User: A binder for this phage tail protein from Salmonella enterica faces a site of helix, strands and loops, where it must cover greasy side chains without leaving buried polar groups unpaired. How does a nanobody manage that?

Target: FEPRRPAWLTYPLAKYNVTVRMRTGVHQTLVAFLSRLGGVNSFLWTPPYTWTHIRVICRIWSIKVGSLWVTVTTTFEQVV

Starting nanobody: QVQLVESGGGLVQPGGSLRLSCAASGFPYSPVIIYWVRQAPGKGPEWLSHMLTDGDYKKYTDSVKGRFTISRDNAKNTLYLQMNSLKPDDTAVYYCVAAPIFGLELDYWGQGTQVTVSS

Expert: We can examine it through mutations, comparing each variant with the parent, the best design so far. All structures and changes in binding here are computed, not measured. Numbering is sequential along each chain rather than by an antibody scheme. The starting nanobody has no reliable modelled position on the target.

User: What does Y29L do in CDR1?

Expert: The variant ranks lower. Leucine replaces an aromatic ring with a smaller branched chain, but neither design docks convincingly, so contacts offer no explanation.

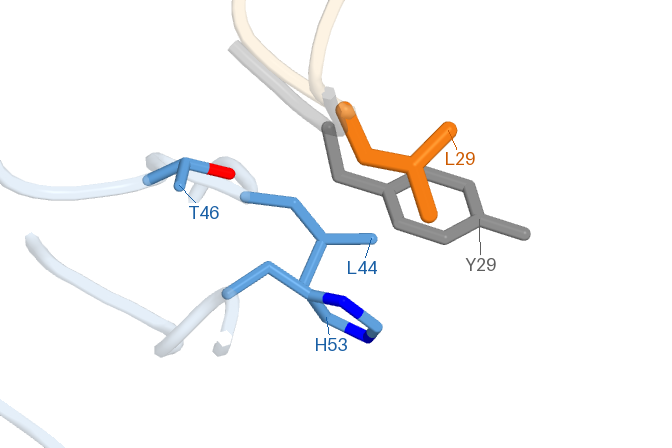
Y29L near the target's Leu44, Thr46 and His53, with the old side chain gray, the new one orange and target residues blue. Here and below, any dashes link polar atoms that lie close in one sampled model; some don't hold up in repeat predictions, and the text doesn't count them.

User: And Y35G, also in CDR1?

Expert: Predicted binding is reduced. Glycine removes the whole side chain, and the nanobody's placement remains uncertain.

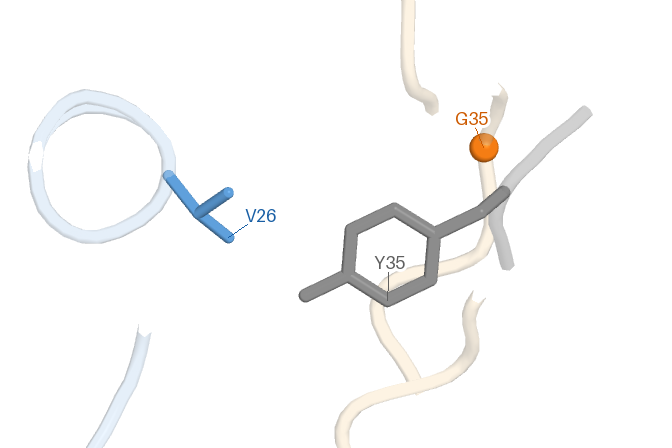
Y35G beside the target's Val26.

User: What about G103N in CDR3?

Expert: It comes out about level with the parent. Adding a small polar side chain still leaves no dependable pose.

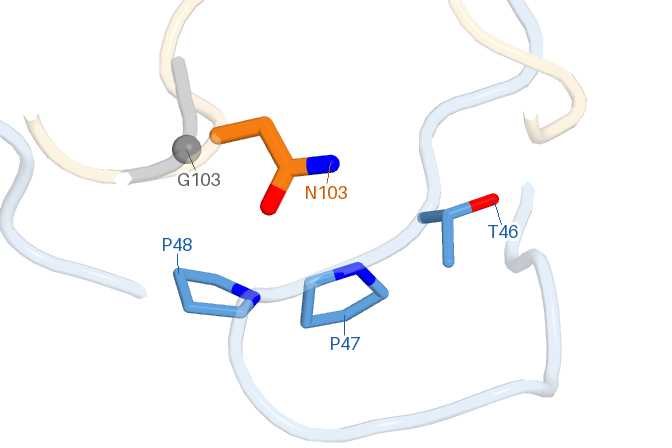
G103N with the target's Thr46, Pro47 and Pro48.

User: How do Y29F and L104F fare together?

Expert: The pair comes out behind in the prediction. CDR1 loses a hydroxyl and CDR3 gains a ring, but there is no trustworthy interface to interpret, and their effects cannot be separated.

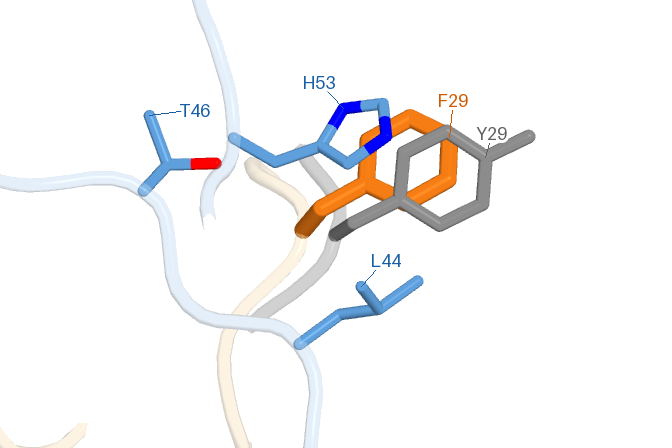
Y29F near the target's Leu44, Thr46 and His53.

User: What happens with S30G in CDR1?

Expert: Predicted binding is improved, and this variant becomes the parent. A credible pose appears, with the binder's Gly30 making a backbone-to-backbone hydrogen bond to the target's Leu44. Glycine allows conformations that serine disfavors, which may let the loop lie against this strand.

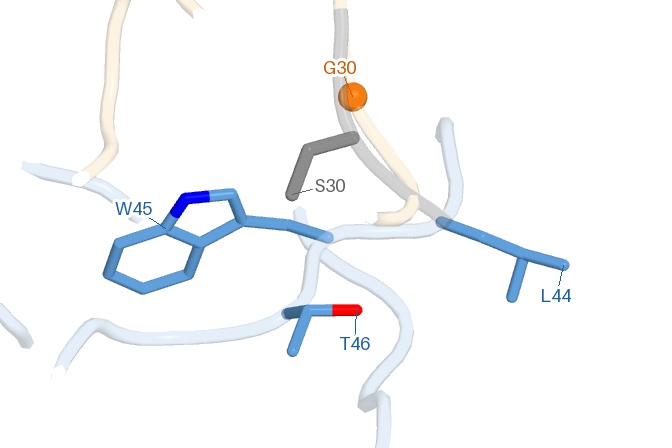
S30G alongside the target's Leu44, Trp45 and Thr46.

User: With Gly30 in place, what does Y29E do?

Expert: The modelled interaction gets weaker. The binder's Tyr29 rests against the target's Leu44, Trp45 and His53, with backbone hydrogen bonding to Thr46. With glutamate the pose becomes uncertain, perhaps because this parent relies on the ring's packing.

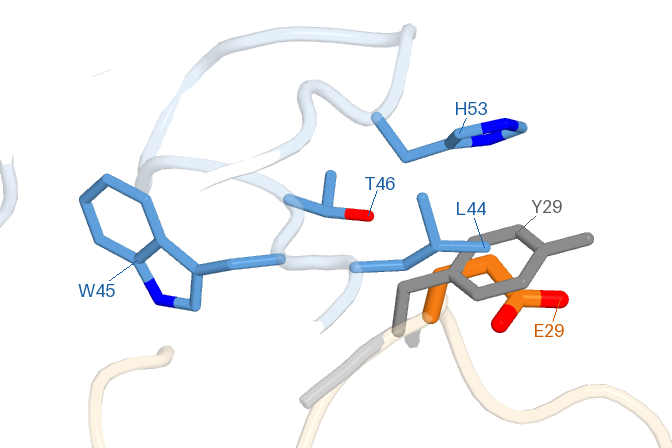
Y29E with the target's Leu44, Trp45, Thr46 and His53.

User: And Y29N combined with I101L?

Expert: That ranks far lower, and the defined pose disappears. Besides replacing Tyr29, it alters CDR3's Ile101, which in the parent touches the target's Val20, Met22 and Leu30. Either mutation, or both, could be responsible.

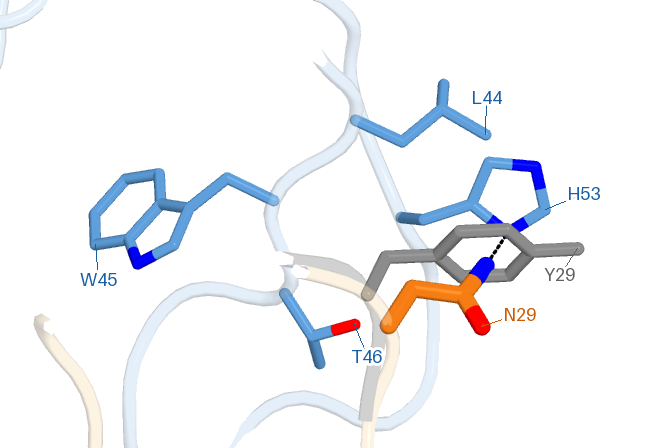
Y29N near the target's Leu44, Trp45, Thr46 and His53.

User: What about Y29R with Y57K?

Expert: Predicted binding is reduced, with no reliable docking. Flexible, positively charged chains replace both the CDR1 ring and CDR2's Tyr57, which lies against Ala32 on the target's helix. Lost aromatic packing is a plausible cause, though neither mutation is isolated.

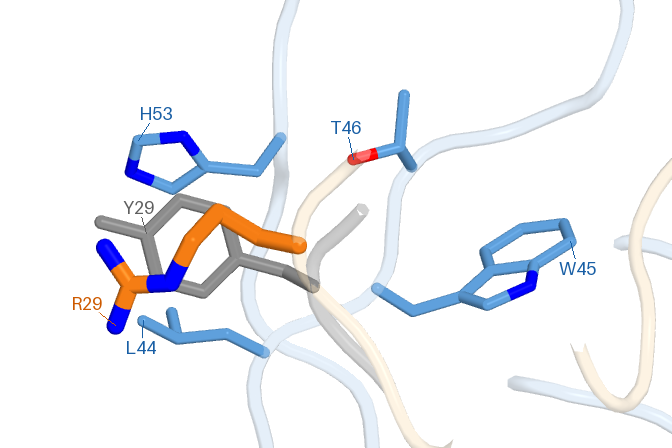
Y29R beside the target's Leu44, Trp45, Thr46 and His53.

User: How does I101W compare?

Expert: It comes out behind the parent in the prediction. Isoleucine fits against the target's Val20, Met22 and Leu30, whereas tryptophan gives no settled pose. It is hydrophobic too, but probably too bulky.

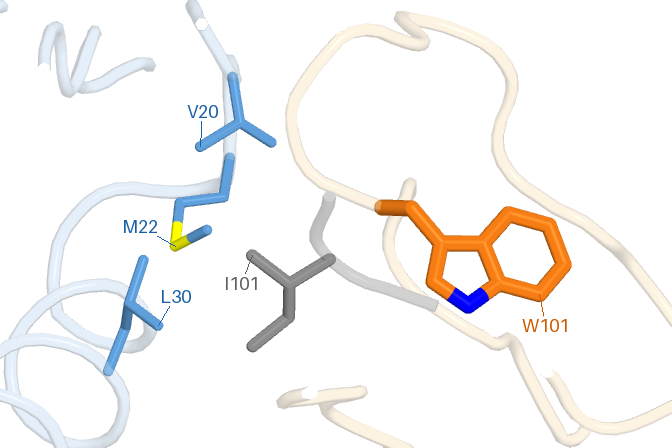
I101W with the target's Val20, Met22 and Leu30.

User: And I101R?

Expert: The modelled interaction gets much weaker, and the placement is again uncertain. Arginine brings a long, charged chain to that greasy patch, where shedding its surrounding water would likely be costly.

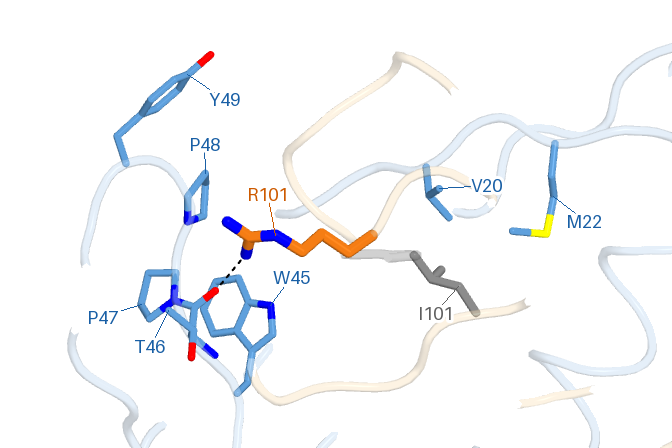
I101R with the target's Val20, Met22 and the stretch from Trp45 to Tyr49.

User: What comes of D54G plus L104F?

Expert: This variant ranks lower. CDR2's Asp54 only grazes the target's Phe33 and Arg36, and glycine makes no lasting contact. The binder's Phe104 meets the target's Tyr49, just as leucine does. Elsewhere, the binder's Tyr57 and Phe102 gain packing on the target's Thr29 and Thr74 respectively, so the contacts do not readily explain the decline.

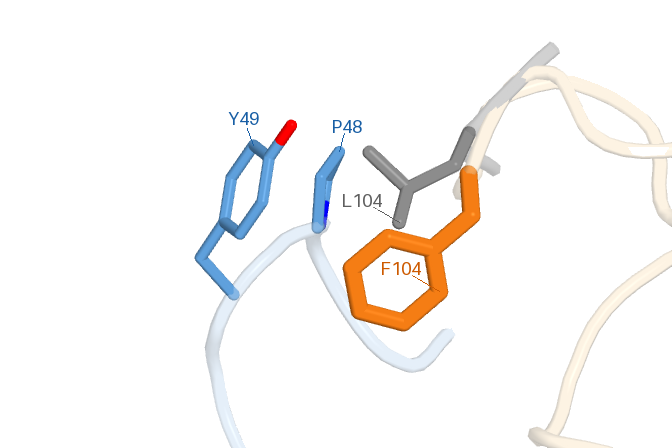
L104F beside the target's Pro48 and Tyr49.

User: How does Y29L behave in the Gly30 parent?

Expert: Predicted binding is sharply reduced. The pose in which tyrosine covers the target's Leu44, Trp45 and His53 no longer holds. Hydrophobicity alone evidently does not substitute for the ring in this parent.

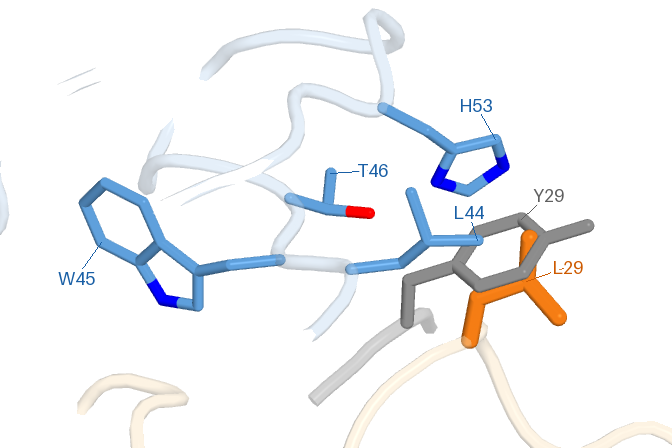
Y29L with the target's Leu44, Trp45, Thr46 and His53.

User: What about A99Q and G103R, both in CDR3?

Expert: Together they come out ahead in the prediction and are carried forward. Ala99 has no stable contact, while Gln99 brushes the target's Val20, Arg21 and Met22. Gly103 merely skims the target's Pro48, but Arg103 hydrogen-bonds to the backbone of Thr46 and Pro47. Arginine's reach and hydrogen-bond donors suit exposed loop carbonyls, although credit belongs to the pair.

Elsewhere, the binder's framework Trp47 now meets the target's Arg23, its Tyr57 hydrogen-bonds to Arg36, and its Phe102 reaches Thr19.

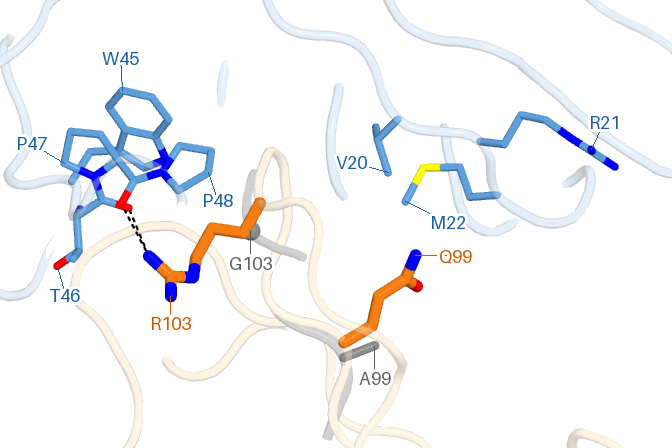
G103R and A99Q with the target's Val20 to Met22 and Trp45 to Pro48.

User: What does Y57F do to that parent?

Expert: Predicted binding is essentially unchanged, so the parent stays. Phenylalanine keeps the packing on the target's Thr29, Ala32 and Arg36, but loses the Phe33 contact and the hydrogen bond to Arg36. The hydroxyl seems to contribute little.

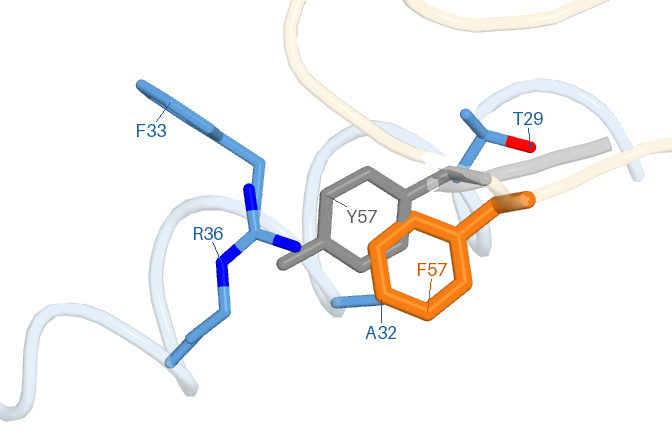
Y57F against the target's Thr29, Ala32, Phe33 and Arg36.

User: And Y29E together with D54Y?

Expert: The modelled interaction gets stronger, making this the new parent. Where Asp54 has no persistent contact, Tyr54 nestles against the target's Phe33 and Phe43 and hydrogen-bonds to the backbone of Leu44. Glu29 gives up the target's Trp45 but keeps Leu44, His53 and the backbone bonding to Thr46.

The binder's Pro28 and Phe102 gain contacts with the target's Thr46 and Val72 respectively, while its Gly30 and Tyr57 lose their hydrogen bonds and its Pro31 leaves Phe33. Since Y29E alone ranks lower in an earlier parent, Tyr54 may drive the gain, but no variant tests it alone.

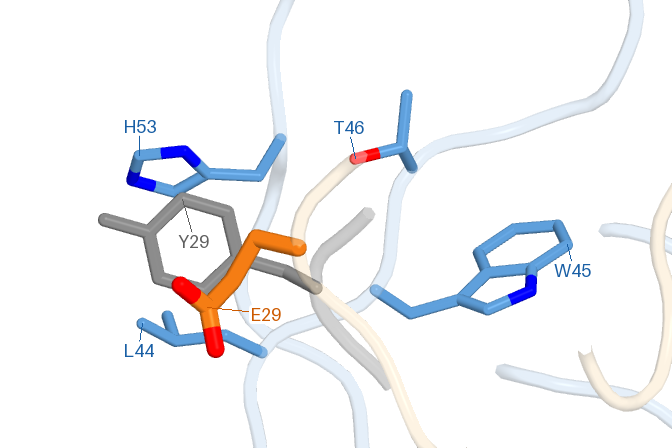
Y29E near the target's Leu44, Trp45, Thr46 and His53.

User: What is the effect of Y35M with H50V?

Expert: The variant falls far behind in the prediction. Met35 still touches the target's Val26, and CDR2's Val50 still touches Val26 and Thr29, but it cannot make histidine's hydrogen bond to Thr29. The binder's Tyr54 also loses the target's Phe43, while its Pro31 regains Phe33. The missing bond and poorer fit against the helix may both matter.

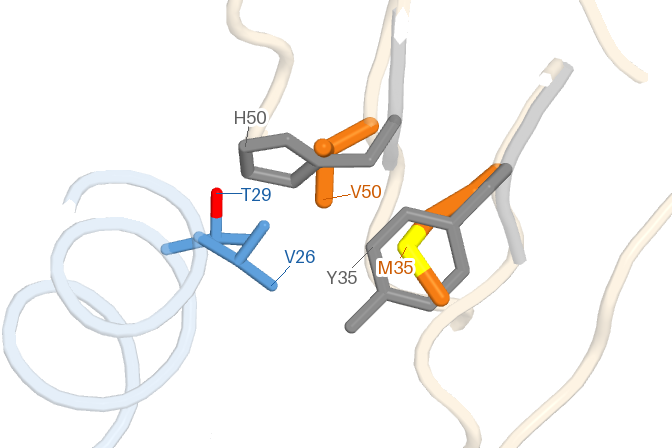
H50V and Y35M beside the target's Val26 and Thr29.

User: How about I101L by itself?

Expert: It ranks higher and is kept. Isoleucine's packing on the target's Val20 and Leu30 gives way to a hydrogen bond from Leu101's backbone to the target's Trp45. The binder's Ile33 and Phe102 also lose contact with the target's Met22 and Val72 respectively. Leucine is the same size but branches farther from the backbone, which may let CDR3 settle more favorably.

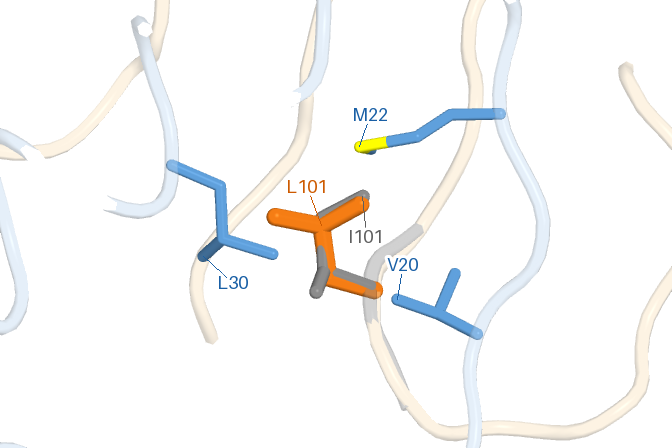
I101L with the target's Val20, Met22 and Leu30.

User: And F102Y next door?

Expert: Predicted binding is greatly reduced. Phe102 sits among the target's Val18, Thr19, Val20, Leu30, Trp45, Thr74 and Phe76, with a backbone hydrogen bond to Trp45. Tyrosine touches only Trp45 and Pro48, suggesting that this largely nonpolar pocket cannot accommodate the hydroxyl.

The binder's Arg103 also loses its bonds to the target's Thr46 and Pro47, and its Pro28 leaves Trp51. New packing by the binder's Pro31, Ile33 and Leu101 does not compensate.

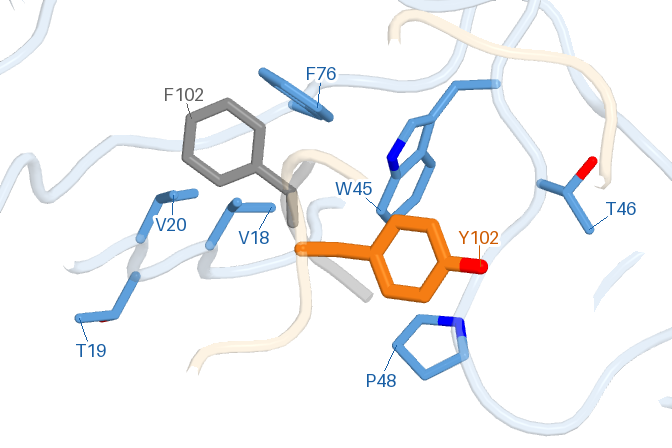
F102Y with the target's Val18, Thr19, Val20, Trp45, Thr46, Pro48 and Phe76.

User: Which design is best overall?

Expert: The one carrying Y29E, S30G, D54Y, A99Q, I101L and G103R. It ranks far higher than the start, and its predicted interface is confident.

Final nanobody: QVQLVESGGGLVQPGGSLRLSCAASGFPEGPVIIYWVRQAPGKGPEWLSHMLTYGDYKKYTDSVKGRFTISRDNAKNTLYLQMNSLKPDDTAVYYCVAQPLFRLELDYWGQGTQVTVSS

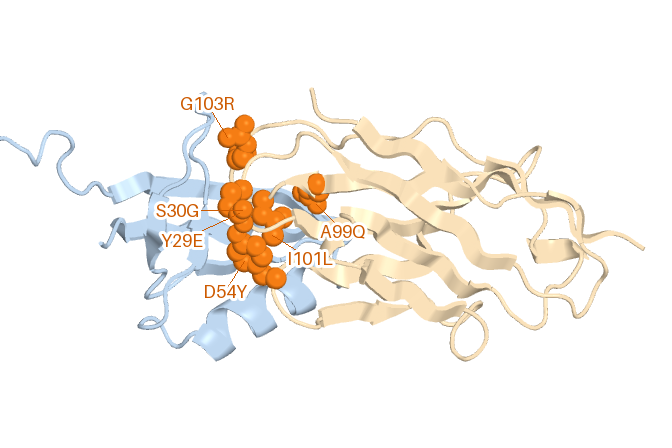
The final complex, with the target pale blue, the binder pale orange and side chains that differ from the start as orange spheres.

User: So what does this target want from a binder?

Expert: The predictions favor nonpolar packing combined with hydrogen bonds to the target's backbone. In CDR3, that means Phe102 in the pocket around the target's Val20, Trp45 and Phe76, with compact, aliphatic Leu101 beside it. Long polar side chains, introduced together, reach the target's backbone: Gln99 at Arg21, and Arg103 at Thr46, Pro47 and Thr50.

In CDR1, they favor glycine at 30 and backbone pairing between position 29 and the target's Thr46. Tyrosine is preferred at 29 in the earlier parents, and glutamate comes out ahead only in the later variant with Tyr54. Along the target's helix, they favor the binder's Tyr35 and His50 against Val26 and Thr29, with aromatic rings at 54 and 57 near Phe33 and Ala32.

The predictions argue against a hydroxyl on the ring at binder position 102, great bulk or positive charge at 101, and replacing Tyr35 and His50 together with aliphatic side chains.